# Tuning a minibinder against a site-specific integrase

The target is a site-specific integrase from Bacillota, or possibly one domain of it.

Target sequence: MEEQNTFMEVLDGHRLKAAFIILLSTGCRIGELLALTWDNVSSDEGTIRISRTLQRVNTFEENSNTKTKLIYVSPKTDKGNRTIPILQDVMSLLLQHREIQHQEQSIAQDIYEYNNLVFATELGRPIDPENFTRTFKSLLKKAGLNENINIHALRHTFATRGLENGIEIKVMQEILGHSSISVTGDIYSHVLPDKKRESIEKLNDLFKASTNDKIS

Starting minibinder: MIEFVKKLLELFEKAEKEGFKGMETLKRQAEKIEKEYDEEEAIKQAKILKGIFRDVIGNEEFDEALDEFR

Predicted starting complex, target first:
Amino acid sequence: MEEQNTFMEVLDGHRLKAAFIILLSTGCRIGELLALTWDNVSSDEGTIRISRTLQRVNTFEENSNTKTKLIYVSPKTDKGNRTIPILQDVMSLLLQHREIQHQEQSIAQDIYEYNNLVFATELGRPIDPENFTRTFKSLLKKAGLNENINIHALRHTFATRGLENGIEIKVMQEILGHSSISVTGDIYSHVLPDKKRESIEKLNDLFKASTNDKIS
Amino acid sequence: MIEFVKKLLELFEKAEKEGFKGMETLKRQAEKIEKEYDEEEAIKQAKILKGIFRDVIGNEEFDEALDEFR
């Protein structure tokens, strides 16, 4: 908690602040975040829709200057597609991010690449997930935090906090996109005993009347 | 001329001589920023332009020179 607050402070003024806040508040994967277009954002519904992921893959092209390239990958099943509600303050931050993006478009003029991406480079190009990870590490250093903190731990932290604060495991699986069932399962095993008692106690009023007649 | 903007223009010229495209637009925008804004706002806008330049280059060739000034 204190480490998160320290990290949040160094995000102020950073052009990708909203990207890190969405990771912390939704648990989505880096590639899913970096693949978002403005068509996936509904300010009216307060939601984002995950429908693809950005990945770096091998090209196998012999005379290329690069051995890898960025591609978009859609889920093989509809279960990978999901809509995640986001907090009103997070939506507001996302819309402020859009205004900064408009400034970048205005300055770049005719050299801007319009790809409709929510999180893009200053020229509108896709952000390489490796570059995003390096930015995360740079921000950790600026905050005086352990640079070895894995950015994928943000997803685990979201899942842990959500389950501890009462999000149902099936709901969490839907938010995370099912492919994280092992992470959700491990966390759930730690909270299950309290959940069993809580669930049984919801029946208390039904049995109160019966036991009162029998006991008293 | 604001020092931050002067340094950007020097890098834009170097990149242009090395064959990078888009430098004419970047030079025009740097001159516009210095003309149209006071020093505080001009530096804010020039920092955006610095990020755009780094992206236009697309590699690490100019990163060291860009990191030397604020």

Every structure and binding outcome here comes from prediction, and none has been measured.

## Design 1: I52K

Q: What happens when I52K puts a lysine in the binder's third helix?

A: It comes out behind in the prediction, so the starting sequence remains the template, meaning the best design so far. The binder's Ile52 nestles against the target's Ile107, Ala108, Glu122 and Leu123, whereas the lysine variant has no reliable binding position. This patch is mostly hydrophobic, and burying a charge there is probably costly.

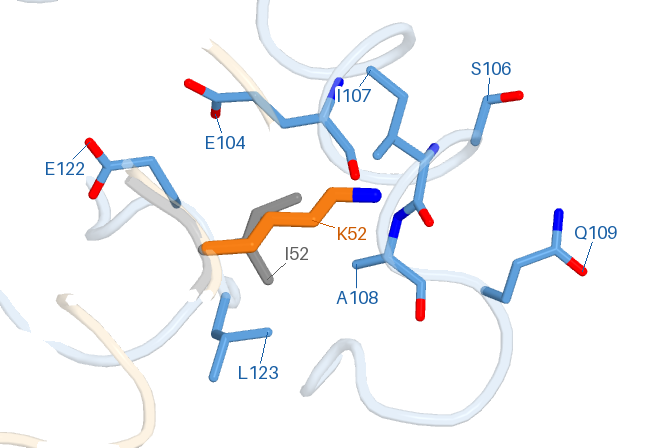
I52K overlaid on the template's pose near target Ile107, Ala108, Glu122 and Leu123, with the old side chain gray, the new one orange and target residues blue. Each close-up shows one of several predicted models, with close polar atoms joined by dashes; the text counts only contacts that most of the models share.

## Design 2: D55W

Q: How does D55W, a turn further along the same helix, fare?

A: The mutation is predicted to be damaging. The binder's Asp55 hydrogen-bonds to the target's Thr121 and the backbone of Leu123, and forms a salt bridge with Arg125. With tryptophan, the complex becomes uncertain, plausibly because a bulky, neutral ring cannot replace a carboxylate in these bonds.

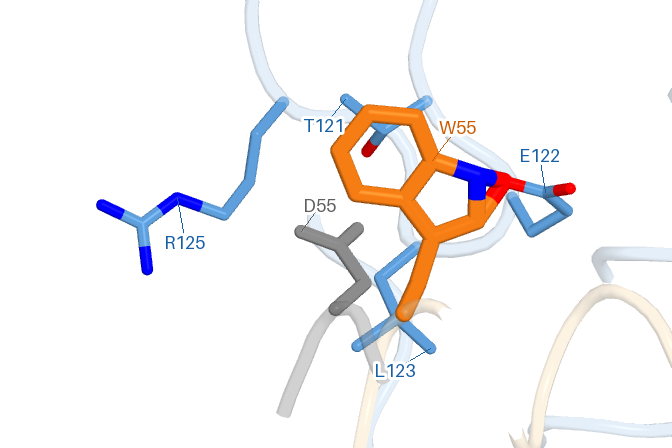
D55W beside target Thr121, Glu122, Leu123 and Arg125.

## Design 3: T25F

Q: What does T25F do in the binder's second helix?

A: This design is predicted to bind more tightly and becomes the template. Thr25 touches the target's Gln109 and hydrogen-bonds to Asp110, while Phe25 lies against Ala108 and Ile111. Covering that nonpolar surface seems to be worth more than the hydrogen bond.

The gain comes despite losses elsewhere: the binder's Gln29 and Ile52 lose touch with target Gln109 and Glu122 respectively, and its Asp55 gives up a backbone hydrogen bond to target Arg125.

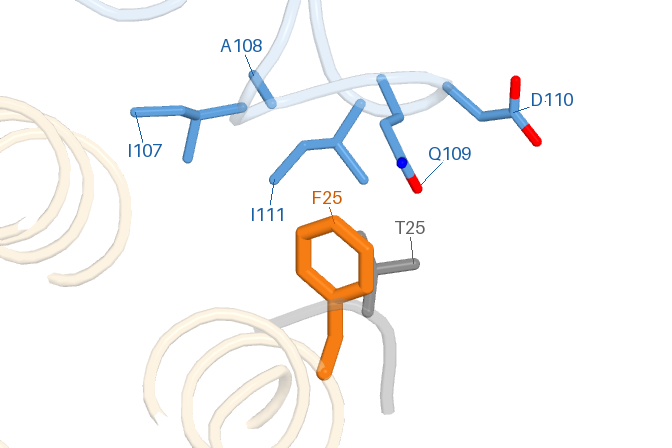
T25F beside target Ala108, Gln109, Asp110 and Ile111.

## Design 4: I52F

Q: What about phenylalanine in the third helix, with I52F?

A: It falls far behind in the prediction. The template's Ile52 sits among the target's Ile107, Ala108 and Leu123, but the variant cannot be placed with confidence. Both side chains are hydrophobic, so the ring's size or shape is the likely problem.

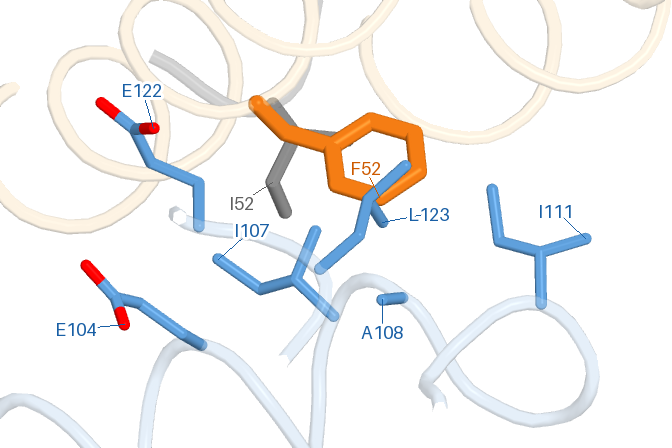
I52F overlaid on the template's pose, near target Ile107, Ala108 and Leu123.

## Design 5: G51A

Q: G51A adds a methyl group to the binder's third helix. What follows?

A: Predicted binding is much weaker. Gly51 only grazes the target's Glu122, and with alanine no dependable complex emerges. Alanine usually stabilizes a helix better than glycine does, so the penalty may reflect a lack of room where this helix approaches the target.

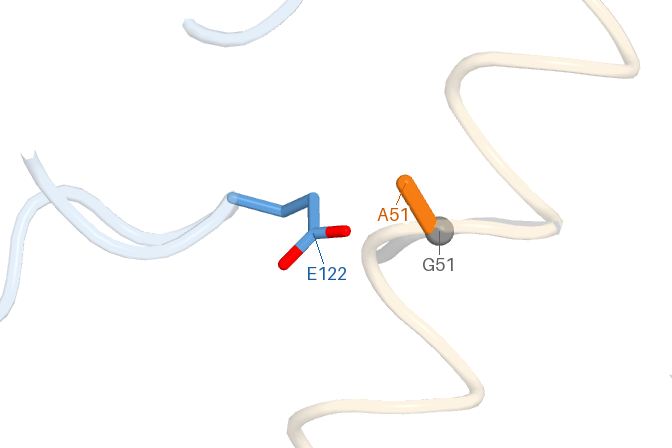
G51A overlaid on the template's pose, beside target Glu122.

## Design 6: Q45R

Q: How does Q45R, earlier in the third helix, compare with the template?

A: It comes out ahead in the prediction, and the template is now T25F/Q45R. Like the glutamine before it, Arg45 rests on the target's Ile107. Elsewhere, the binder's Ile52 regains target Glu122, and its Asp55 recovers the backbone hydrogen bond to target Arg125. Binder Ile48 and Leu49 lose contact with target Gln103 and Ile107 respectively.

The helix may be settling a little differently, but the arginine forms no salt bridge with the target, and its own contacts do not explain the gain.

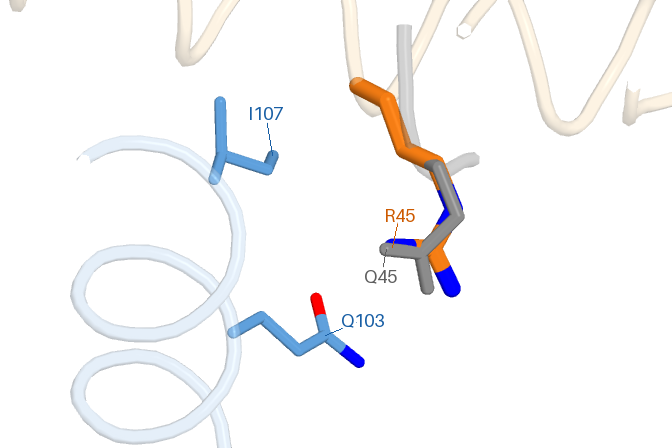
Q45R beside target Gln103 and Ile107.

## Design 7: G51Y

Q: What is the effect of a large aromatic side chain at binder position 51, through G51Y?

A: The mutation is predicted to be severely damaging. Glycine's glancing contact with target Glu122 gives way to an uncertain binding arrangement. Together with the alanine result, this suggests there is little space for a side chain of any size.

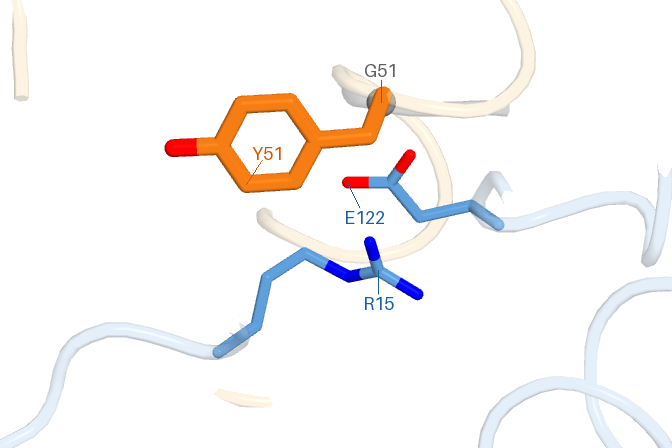
G51Y overlaid on the template's pose, near target Arg15 and Glu122.

## Design 8: F25V

Q: F25V swaps the ring in the second helix for a small, branched side chain. How does it do?

A: The design is predicted to bind far more weakly. In the current template, Phe25 spans the target's Ala108, Gln109 and Ile111, while the valine version finds no convincing placement. Valine may be too short to cover that surface, and it is also a relatively poor helix former.

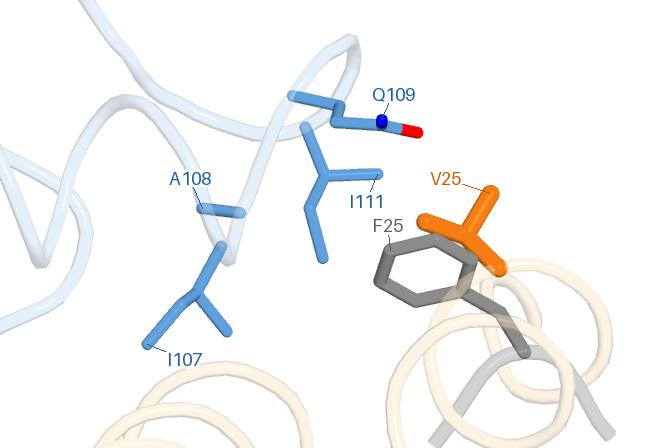
F25V beside target Ala108, Gln109 and Ile111.

## Design 9: I52Y

Q: How does the binder respond to tyrosine, with I52Y?

A: The prediction puts it far behind. Ile52 touches the target's Ile107, Ala108, Glu122 and Leu123, but the tyrosine complex is too uncertain for its contacts to be read. Tyrosine probably shares phenylalanine's poor fit, and it adds a hydroxyl that needs a partner.

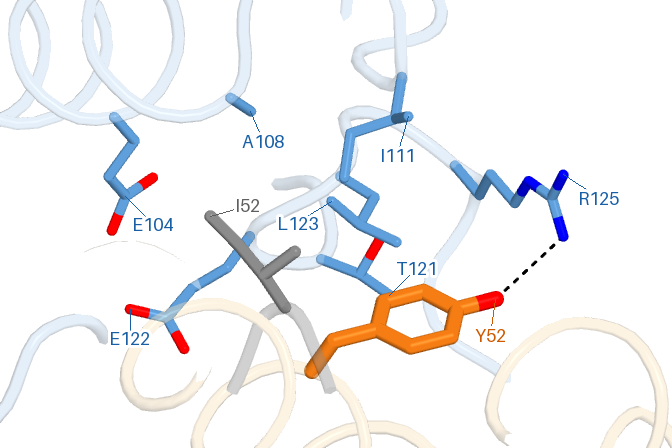
I52Y near target Glu104, Ala108, Glu122 and Leu123.

## Design 10: I52Q

Q: And the flexible, uncharged side chain introduced by I52Q?

A: Much weaker binding is predicted. Isoleucine's fit against target Ile107, Ala108, Glu122 and Leu123 has no trustworthy counterpart in this variant. A polar amide is presumably a poor match for the greasy patch, even without lysine's charge.

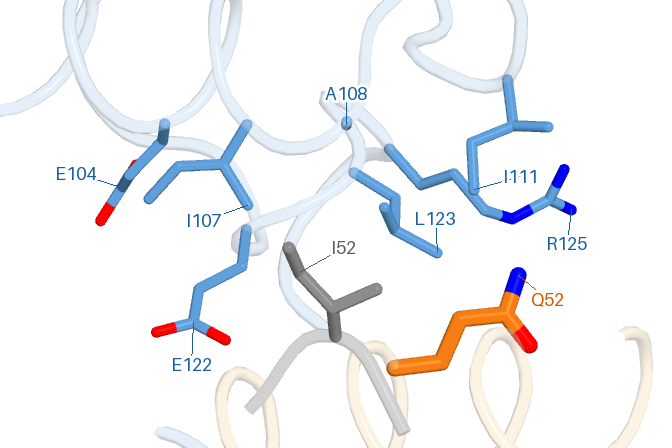
I52Q near target Ile107, Ala108, Glu122 and Leu123.

## Design 11: D55E

Q: D55E lengthens an acidic side chain in the third helix by one carbon. What does that do?

A: It is predicted to be highly advantageous, making T25F/Q45R/D55E the template. Like Asp55, the binder's Glu55 lies against the target's Thr121 and Leu123, hydrogen-bonding to Thr121 and the Leu123 backbone. It adds a hydrogen bond to the backbone of target Glu122 and restores the salt bridge with Arg125, which the starting design has but the preceding template lacks.

The extra reach probably lets the carboxylate engage the loop backbone and the arginine together. That appears to outweigh the like charge of target Glu122, which stays close, and the loss of binder Ile52's contact with that residue.

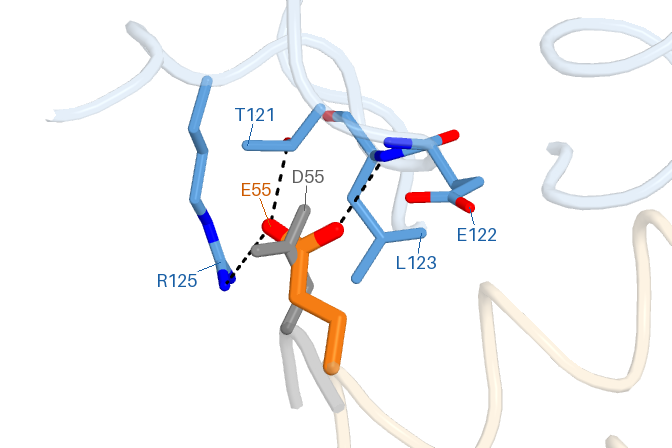
D55E beside target Thr121, Glu122, Leu123 and Arg125.

## Design 12: I52W

Q: What happens when I52W brings in the largest side chain?

A: The design trails the template by a wide margin in the prediction. Where Ile52 fits against target Ile107, Ala108 and Leu123, tryptophan leaves the binder's position unresolved. Its double ring may keep the helix from seating.

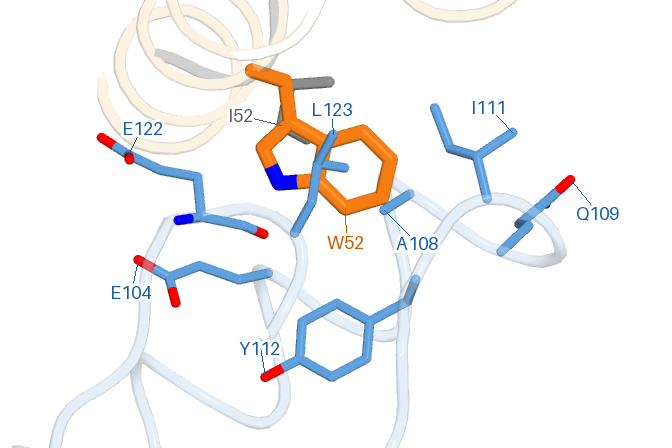
I52W overlaid on the template's pose, near target Ala108, Ile111, Tyr112 and Leu123.

## Design 13: F25G

Q: F25G removes a side chain from the second helix altogether. What is the result?

A: It is predicted to bind more weakly. Phe25's contacts with target Ala108, Gln109 and Ile111 vanish, and glycine makes no lasting ones. The binder's Gln29 trades its hydrogen bond to the backbone of target Ile107 for simple contact with that residue, which binder Leu49 now also touches. These adjustments apparently cannot make up for the missing ring.

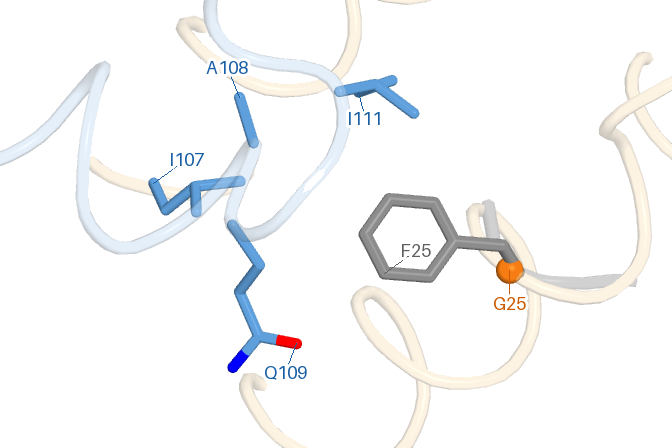
F25G beside target Ile107, Ala108, Gln109 and Ile111.

## Design 14: I52F

Q: How does I52F behave now that the template also carries Q45R/D55E?

A: Once again it comes out far behind in the prediction. This time its contacts can be read: Phe52 keeps isoleucine's target partners, Ile107, Ala108 and Leu123, and adds Glu104 and Glu122. Touching more residues need not mean fitting better, and the ring may be crowding these acidic side chains.

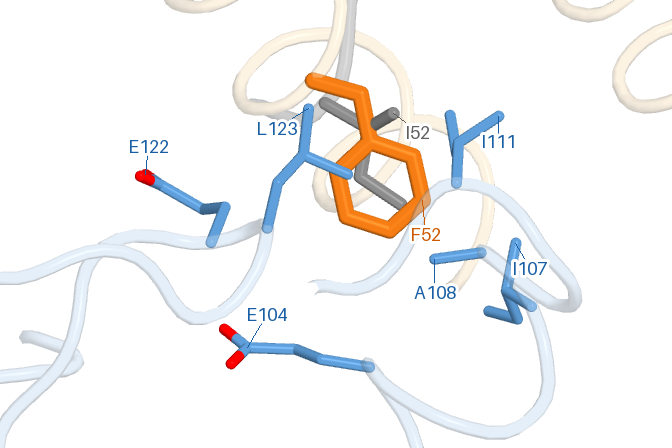
I52F among target Glu104, Ile107, Ala108, Glu122 and Leu123.

## Design 15: R70D

Q: What comes of R70D, a charge reversal at the binder's C-terminus?

A: The mutation is predicted to be tolerated, with essentially no change, and is not carried forward. Arg70 sits near the target's Lys142, another positive charge, while Asp70 makes no persistent contact with the target. Removing the repulsion may matter little because a chain end can easily move aside.

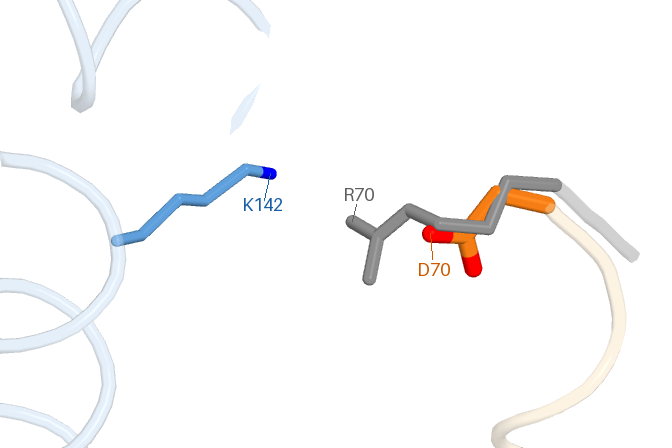
R70D near target Lys142.

## Design 16: I52M

Q: How does I52M, with its flexible hydrophobic side chain, compare?

A: Methionine lands behind isoleucine in the prediction. It retains the contacts with target Ile107, Ala108 and Leu123 and extends to Glu104 and Glu122. Flexibility may explain why it costs less than the aromatic rings, while its longer, unbranched shape still seems a poorer fit than isoleucine's.

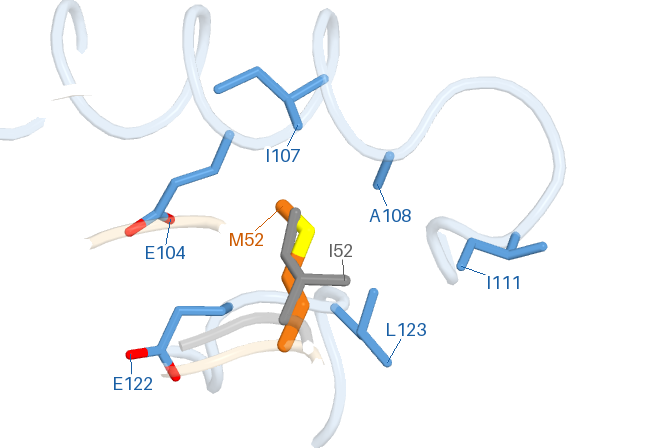
I52M among target Glu104, Ile107, Ala108, Glu122 and Leu123.

## Design 17: I52V

Q: What does trimming away one carbon with I52V do?

A: The change is predicted to be very damaging. Val52 still reaches the target's Leu123 but loses Ile107 and Ala108, although binder Leu49 picks up a contact with Ile107. Isoleucine's extra carbon appears necessary to bridge the target's helix and the neighboring loop.

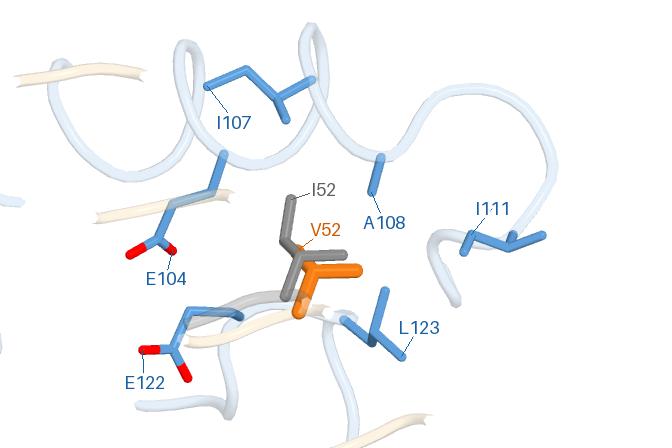
I52V near target Ile107, Ala108 and Leu123.

## The final design

The best design is T25F/Q45R/D55E, which comes out far ahead of the start in the prediction and has a confidently modelled interface.

Final sequence: MIEFVKKLLELFEKAEKEGFKGMEFLKRQAEKIEKEYDEEEAIKRAKILKGIFREVIGNEEFDEALDEFR

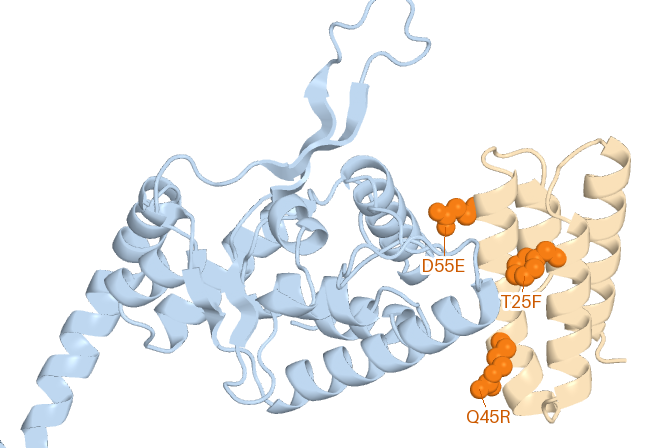
The final complex, with the target pale blue, the binder pale orange and the T25F/Q45R/D55E side chains as orange spheres.

## What this target wants from a binder

The predictions favor a closely fitted hydrophobic center with an acidic anchor beside it. At binder position 52, isoleucine bridges the target's Ile107, Ala108 and Leu123 and beats every replacement tried. At position 55, glutamate does best, bonding with the target loop from Thr121 to Arg125.

Around these, the predictions favor phenylalanine at binder position 25 to cover target Ala108, Gln109 and Ile111, and arginine over glutamine at 45, for reasons that remain unclear. The binder's Ile48 rests on target Gln103, Glu104 and Ile107, and its Gln29 hydrogen-bonds to the Ile107 backbone, though neither is tested by mutation.

The binder changes to avoid, according to the predictions, are adding a side chain at Gly51, shrinking Phe25, putting tryptophan at 55, and making position 52 shorter, longer, aromatic, polar or charged. Reversing the charge at position 70 is expected to make little difference.